User: What chemical problem does this site pose for a binder?

Advisor: The target is an F-box associated domain-containing protein from Arachis, possibly just one domain of it. The site is made mostly of strands displaying aromatic and other nonpolar side chains, with charged residues among them and in nearby loops. A binder has to cover the greasy surface while keeping the polar groups satisfied. All structures and outcomes here are computed, and no statement about binding has been tested by experiment.

User: The target sequence is: MGLDSLYIVNAASGEEVHVQQPFGVGFHGWFHIVGVSNGNICFKFSRGQDDTSLLVWNPTTQCSREISDPYREHGRSYFPVYGFSHVPNTDAYTIIHMCKRDIADSYVFFSRYCSRRSTWFYCVDCLPGVEKIDPNSIFLNGHAYWITGTGDSYATPKSVLCYSVEDKSFSEVSIPVGAIYTVHN

The starting design, an 89-residue minibinder, is: NDENDEEIATLRELLARLEARADDGDEDEYREILREIFAVASKINERFVDEDNEEIAEQVYELMMRLADGKITAAEFLRRLIELLENAN

Predicted complex (target, then binder):
Amino acid sequence: MGLDSLYIVNAASGEEVHVQQPFGVGFHGWFHIVGVSNGNICFKFSRGQDDTSLLVWNPTTQCSREISDPYREHGRSYFPVYGFSHVPNTDAYTIIHMCKRDIADSYVFFSRYCSRRSTWFYCVDCLPGVEKIDPNSIFLNGHAYWITGTGDSYATPKSVLCYSVEDKSFSEVSIPVGAIYTVHN
Amino acid sequence: NDENDEEIATLRELLARLEARADDGDEDEYREILREIFAVASKINERFVDEDNEEIAEQVYELMMRLADGKITAAEFLRRLIELLENAN
């Protein structure tokens, strides 16, 4: 028996809403939430094979769109991460995907989905010092943030990689080291 | 067009900086030039996507990927990107 529905919990009220799941009848695969913005939920999901897809879903309207996962367009990849953001003052949204094809170099392969065009933009950036990117992202005020690290651990992160939706560009934001050590310990 | 010509001039300056670098030059200098190359190429690619020129945008991405993979040199990348812009005029 596959998944038939999902529960959506309002964080402020605690109210649960039972809605029809958007992955199709008899869904048996897995999914992860990429992000939530402007009433839309973005998922990464699979129907039980190595092929993955993205889905943007408005549970209120039940509108959904399945979007190709750019993972294959970059070839072999390490540390695939995703970001999802509404484009302010529009009904549009963007999805960011990033990965590395070689841990030892400075290249980051990224793609950006434009909902208005229904297309992926593909690019390569040279971002020194970005060896690992934490798959968890935070969207705040038109910016997506990922913790970056070196070596095999995120225990002592060096910086935050920031993507500005408006500027369509990456930057680095310093993290106060003392705050992180206090929480970690 | 004025945007293509401006971009070509920028790419030619980067190529000149790259070619003026001594064979045993500072690797930090090379990495800085490389960062600028990708930053400029990304902006060019973005512009063609915004103009709905998917064919050219795909070609720019393919060149960037080949450079990142070490299949072409930075100088060869710049020359091919300049040629692509010239042919788009």

How do they meet?

Advisor: Binder helix 2 lays L34 and F38 against the target's Y107 and pairs E46 with its R112 and K168. Helix 3 covers the target's F109 and Y122 to V124. Each mutant is compared with the template, the best design so far, beginning with this one.

User: What happens with N45M in helix 2 and A68K in helix 3?

Advisor: The mutant is far less likely to bind, by the model, and has no reliable pose. In the template, N45 touches the target's F121 and hydrogen-bonds to its Y122 backbone, while A68 rests on its Y107. Methionine cannot keep that bond, and lysine brings a long, charged chain to an aromatic surface. Either could be responsible.

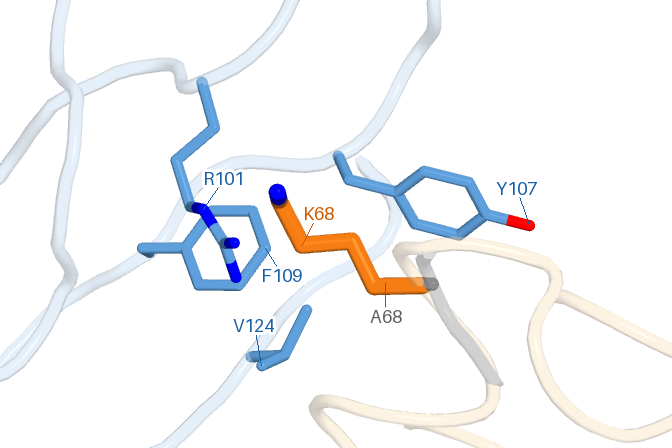
A68K overlaid on the earlier pose near target Y107, F109 and V124, with the old side chain gray, the new one orange and target residues blue. Dashes in these pictures mark polar contacts in a single prediction; some don't hold up in repeat predictions, and the text doesn't count them.

User: What about N45F with M65V in helix 3?

Advisor: This pair is expected to hurt badly, leaving the binder's placement uncertain. Phenylalanine has no polar group for the target's Y122 backbone, and valine shortens a side chain lying on the target's F109. Their effects cannot be separated here.

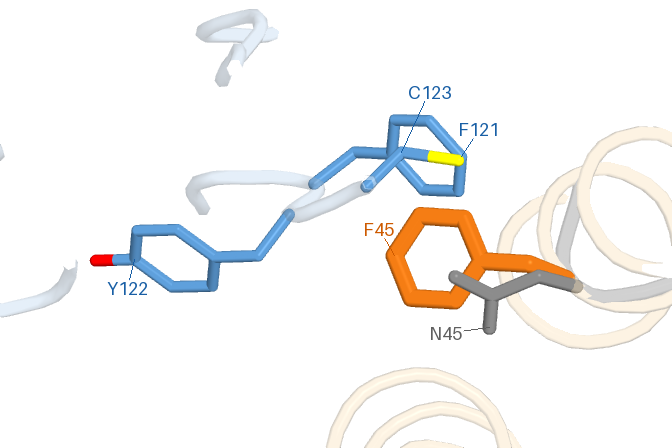
N45F overlaid on the earlier pose beside target F121, Y122 and C123.

User: And R35D in helix 2 with A68L?

Advisor: Predicted binding becomes much less likely. Position 35 trades the target's P128 for C126, and L68 reaches beyond target Y107 to F109 and V124. However, binder F38 loses target C126, and binder Y61 loses target V124 and its hydrogen bond to H74. Leucine may crowd its neighbours, or the reversed charge at 35 may be unwelcome near the target's D125.

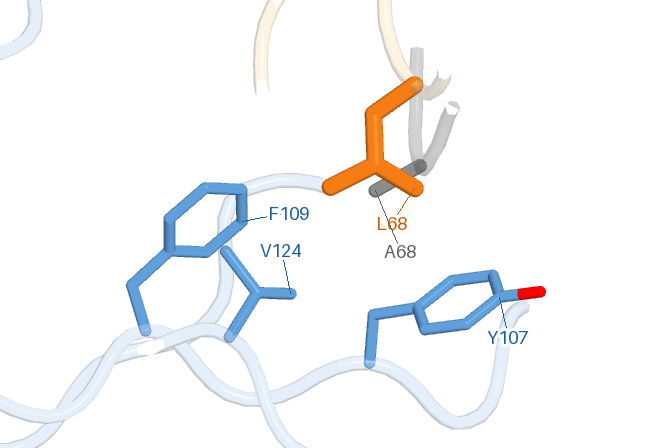
A68L among target Y107, F109 and V124.

User: How does E46S in helix 2 fare alongside M64Y in helix 3?

Advisor: The model finds this mutant far less likely to bind and cannot place it confidently. Serine is too short and lacks the charge to keep E46's salt bridges with target R112 and K168. Tyrosine puts a rigid ring where flexible M64 fits against target C123 and V124. Both are plausible costs.

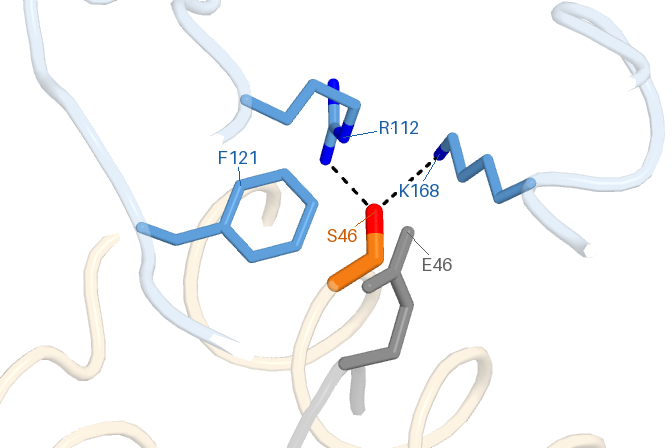
E46S near target R112, F121 and K168.

User: What do D50E, late in helix 2, and A68M do?

Advisor: They are expected to hurt severely, and no dependable pose emerges. D50 hydrogen-bonds to target R117 through a backbone contact, which glutamate could in principle preserve. Methionine adds bulk against target Y107. Every enlargement of A68 so far accompanies a large setback, suggesting limited room, though each comes with another edit.

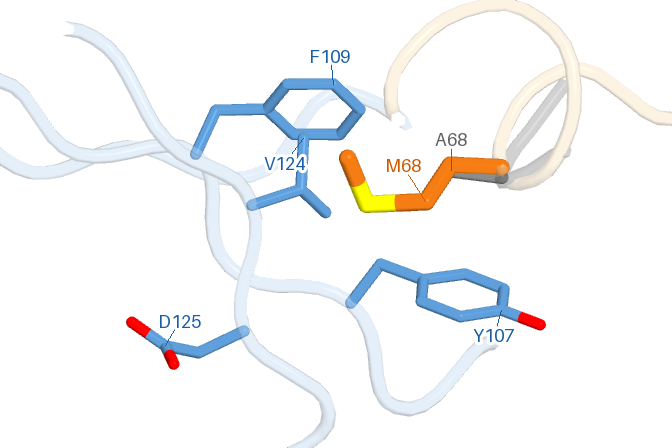
A68M overlaid on the earlier pose near target Y107, F109, V124 and D125.

User: What about N45E with D50L?

Advisor: This mutant is more likely to bind, by the model, and becomes the template. E45 keeps the hydrogen bond to the target's Y122 backbone and now packs on Y122 in place of F121. L50 lies against target R117 and F121, plausibly suiting the arginine's nonpolar stem and the ring.

Elsewhere, binder R35 gains a salt bridge to target D125 and a hydrogen bond to the C126 backbone, and binder S42 meets target C123. Some contacts fade, including binder V49's backbone bond to target R117. Neither edit can take the credit alone.

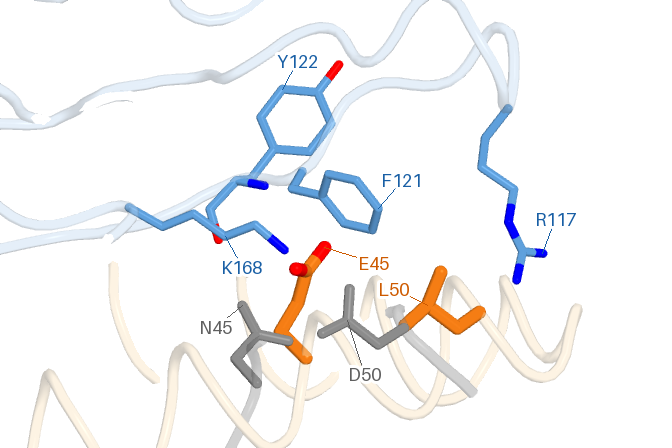
N45E and D50L with target R117, F121, Y122 and K168.

User: What does Y61F in helix 3 do by itself?

Advisor: It is expected to hurt, so Y61 stays. The ring still touches target Y122 and adds H74, while binder D52 gains a salt bridge to target R117. Only a hydroxyl is removed, and it has no steady hydrogen bond to the target in this template, so the contacts don't explain the decline.

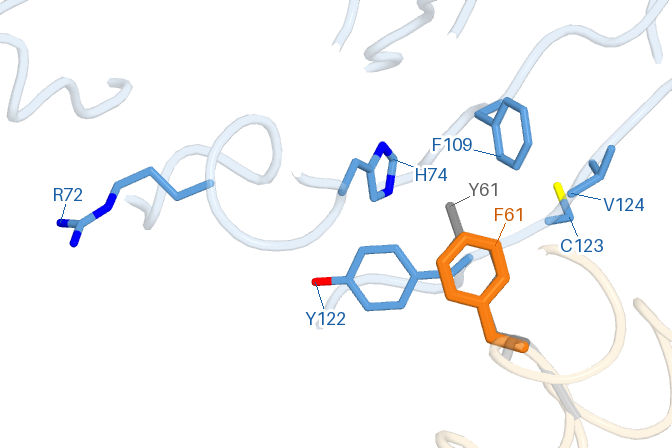
Y61F near target H74, F109, Y122, C123 and V124.

User: And R31Y with E46Q, both in helix 2?

Advisor: Binding looks far less likely to the model, which settles on no pose. R31 lies on target C126 and P128, a surface tyrosine could also cover. Glutamine keeps E46's size but loses the charge that pairs with target R112 and K168. That makes E46Q a suspect, without isolating it.

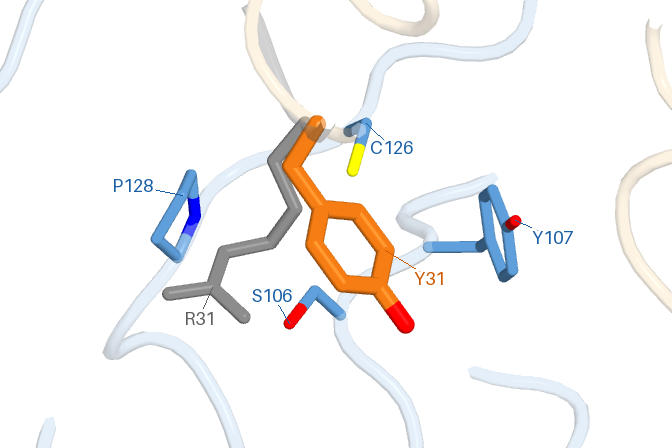
R31Y overlaid on the earlier pose near target Y107, C126 and P128.

User: How about F38Y in helix 2 with D69L in helix 3?

Advisor: A large loss is predicted, with no trustworthy pose. F38 sits on target Y107 and V124, where an added hydroxyl might be buried without a partner. Leucine also removes D69's salt bridge to target R101. Either change could unsettle the interface.

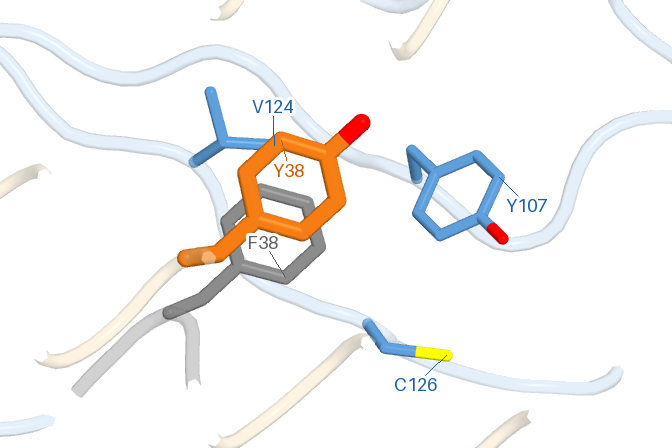
F38Y beside target Y107, V124 and C126.

User: What if R31Y is paired with E27K?

Advisor: The pair is expected to help, and both edits enter the template. Y31 covers target C126 and P128 as arginine did, perhaps more snugly with its flat ring. Position 27, also in helix 2, has no steady target contact before or after, though its reversed charge could matter. Binder R35 adds a hydrogen bond to the target's F170 backbone. Since Y31 is accommodated here, E46Q becomes the likelier cause of the earlier setback.

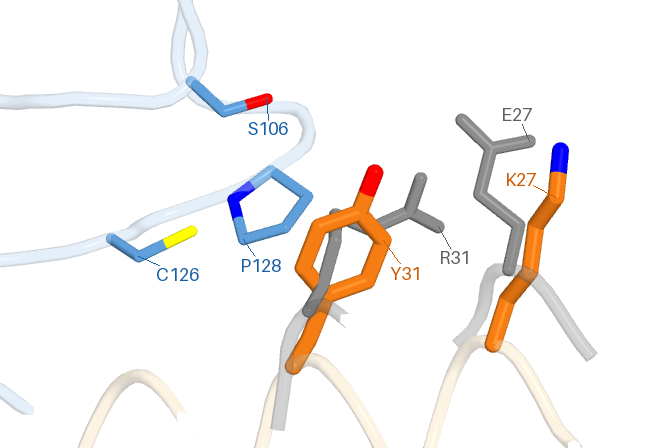
R31Y and E27K, shown with target S106, C126 and P128.

User: What about L67K in helix 3?

Advisor: Predicted binding is essentially unchanged, and L67 stays. Leucine only grazes target Y107, whereas lysine hydrogen-bonds to it. An exposed bond may bring little because water offers similar partners.

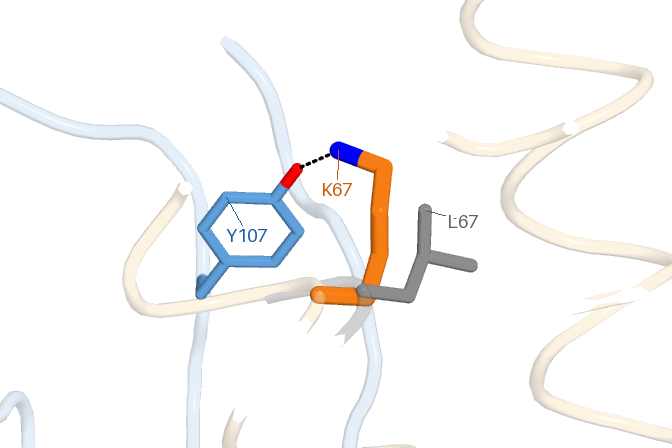
L67K beside target Y107.

User: And F38Y with L50I?

Advisor: By the model, this mutant is much less likely to bind, and its position is unresolved. F38 now contacts target Y107, V124 and D125. Isoleucine branches nearer the backbone and may not reproduce L50's fit against target R117 and F121. Both mutants containing F38Y fare badly, which casts suspicion on the hydroxyl, although it is never tried alone.

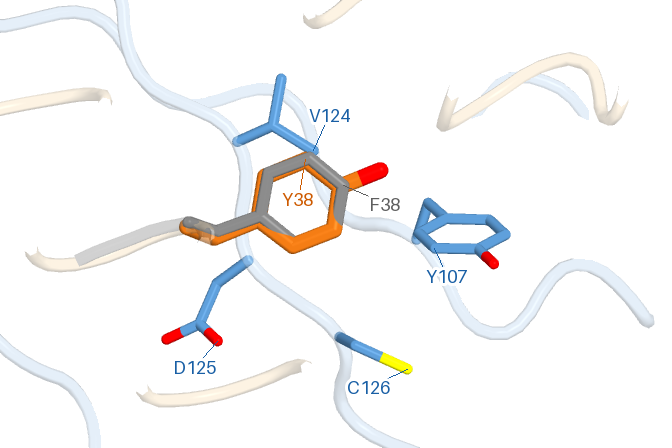
F38Y overlaid on the earlier pose near target Y107, V124, D125 and C126.

User: What does M65V do alone?

Advisor: It makes binding more likely, by the model, and joins the template. Methionine touches target H74 and F109, while valine keeps only F109, and binder Y61 gains target C123. The shorter side chain may let helix 3 settle closer. This also points toward N45F as the trouble in the earlier pairing, although the template has changed since.

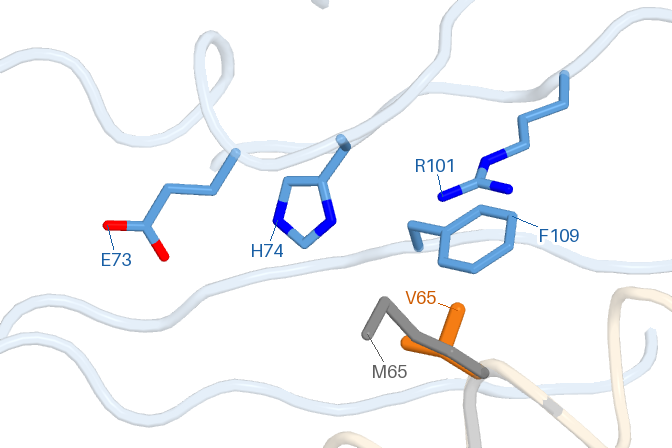
M65V near target E73, H74, R101 and F109.

User: How does S42Q in helix 2 fare?

Advisor: The edit is expected to hurt, and serine stays. S42 rests on target C123. Glutamine instead touches target F121 and hydrogen-bonds to the Y122 backbone, with the binder in a different pose. The longer side chain may not fit the template's arrangement.

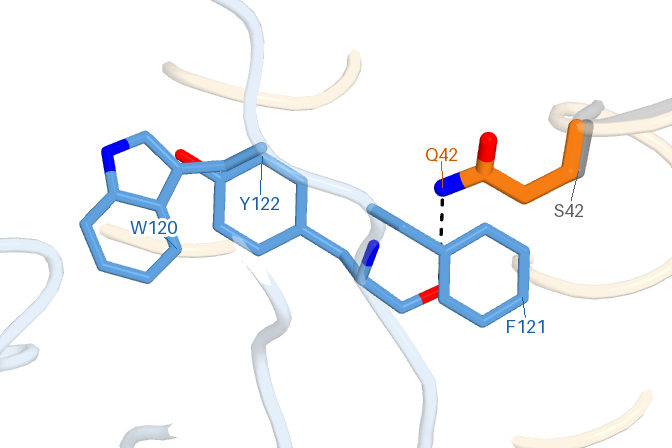
S42Q near target W120, F121 and Y122, with the old binder overlaid on the new pose.

User: And R35N?

Advisor: The predicted chance of binding falls sharply. R35 forms a salt bridge with target D125 and hydrogen-bonds to the backbones of C126 and F170. Asparagine merely touches C126, and binder F38 also loses target D125. Arginine's reach and charge seem to hold this network together, which fits the poor result with R35D too.

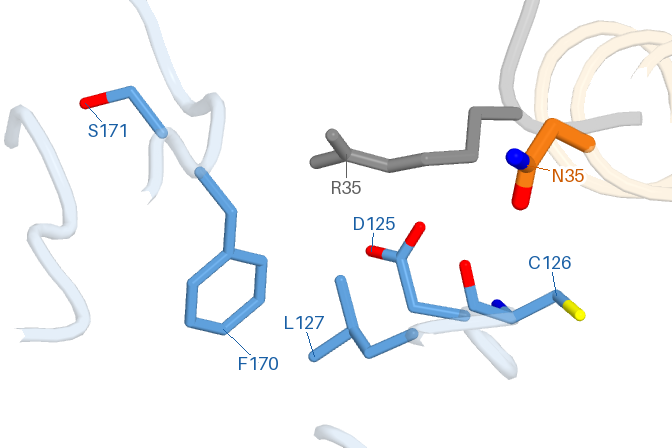
R35N among target D125, C126, L127 and F170.

User: What about D5E in helix 1 with A39K in helix 2?

Advisor: The model sees no real difference, so neither is kept. Neither position contacts the target steadily before or after, which probably explains the tolerance.

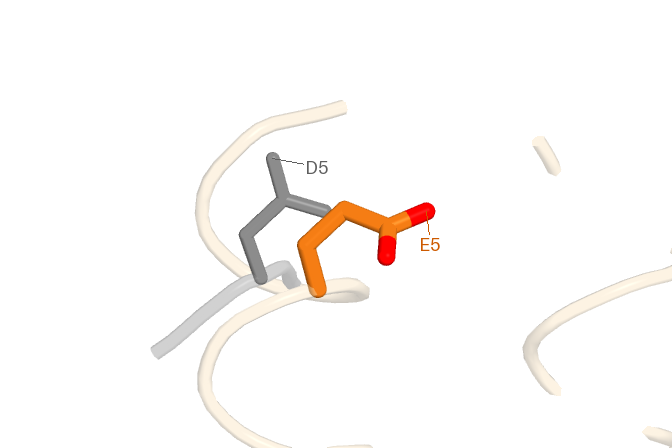
D5E, with no target residue close enough to be drawn.

User: What does E7Q in helix 1 do?

Advisor: Its expected effect is neutral, and the template stands. Position 7 makes no lasting contact with the target in either form. Binder E45 picks up target F121 and binder M64 picks up target C123, without a predicted benefit.

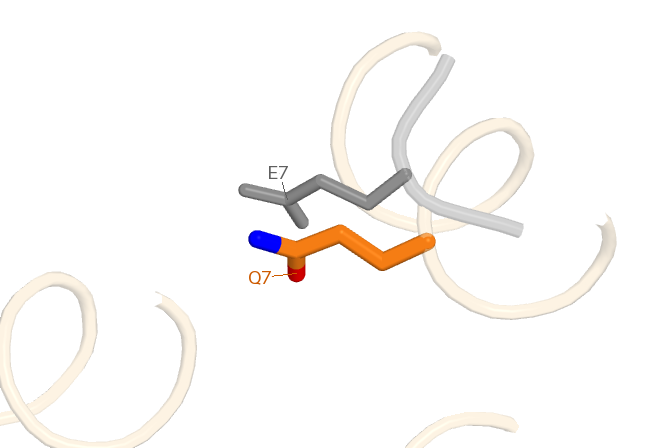
E7Q, with no target residue near enough to appear.

User: And Y61L?

Advisor: This is expected to hurt greatly. Leucine keeps target Y122 but loses C123. Farther away, binder R35 loses its bond to the target's F170 backbone, and binder F38 loses target D125. With phenylalanine also falling short, on an earlier template, both the ring and its hydroxyl may help seat the binder.

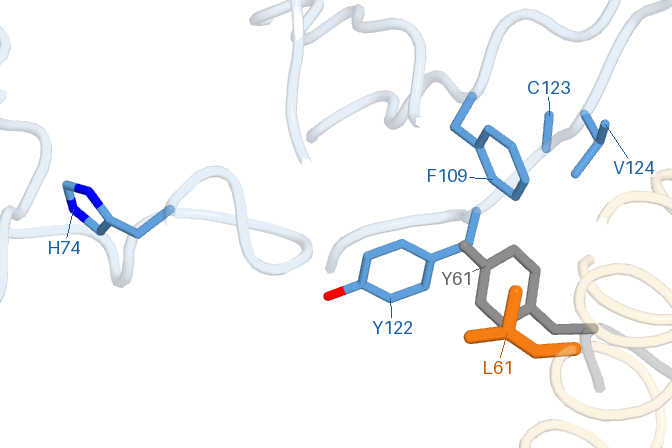
Y61L near target H74, F109, Y122, C123 and V124.

User: Which design comes out best overall?

Advisor: The one carrying E27K, R31Y, N45E, D50L and M65V. It has a confidently modelled interface and is far more likely to bind than the start, by the model. Its sequence is: NDENDEEIATLRELLARLEARADDGDKDEYYEILREIFAVASKIEERFVLEDNEEIAEQVYELMVRLADGKITAAEFLRRLIELLENAN

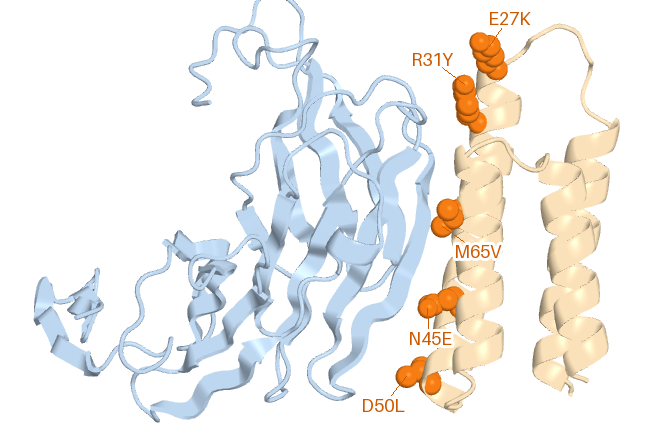
The final complex, with the target pale blue, the binder pale orange and side chains that differ from the start as orange spheres.

User: So what does this target want from a binder?

Advisor: The predictions favor nonpolar cover for its strands, anchored by well-placed charges. Single edits give the clearest evidence: arginine at binder position 35 for target D125 and nearby backbone, tyrosine at 61 against target Y122 and C123, a small serine at 42, and compact valine at 65 on target F109.

Paired edits suggest keeping glutamate at 46 for target R112 and K168, phenylalanine at 38 on target Y107 and V124, and alanine at 68. They also favor tyrosine at 31 over target C126 and P128, and leucine at 50 against target R117 and F121. Glutamate at 45 arrives with that leucine but has no steady contact in the final model. Binder L34, V49 and M64 complete the packing, while D52 and D69 pair with target R117 and R101.

The predictions argue against shortening R35, replacing Y61 or lengthening S42. Less certainly, they discourage neutralizing E46, adding a hydroxyl at 38, placing large nonpolar residues at 45 or enlarging A68. An extra contact is not enough in these models unless the surrounding fit is preserved.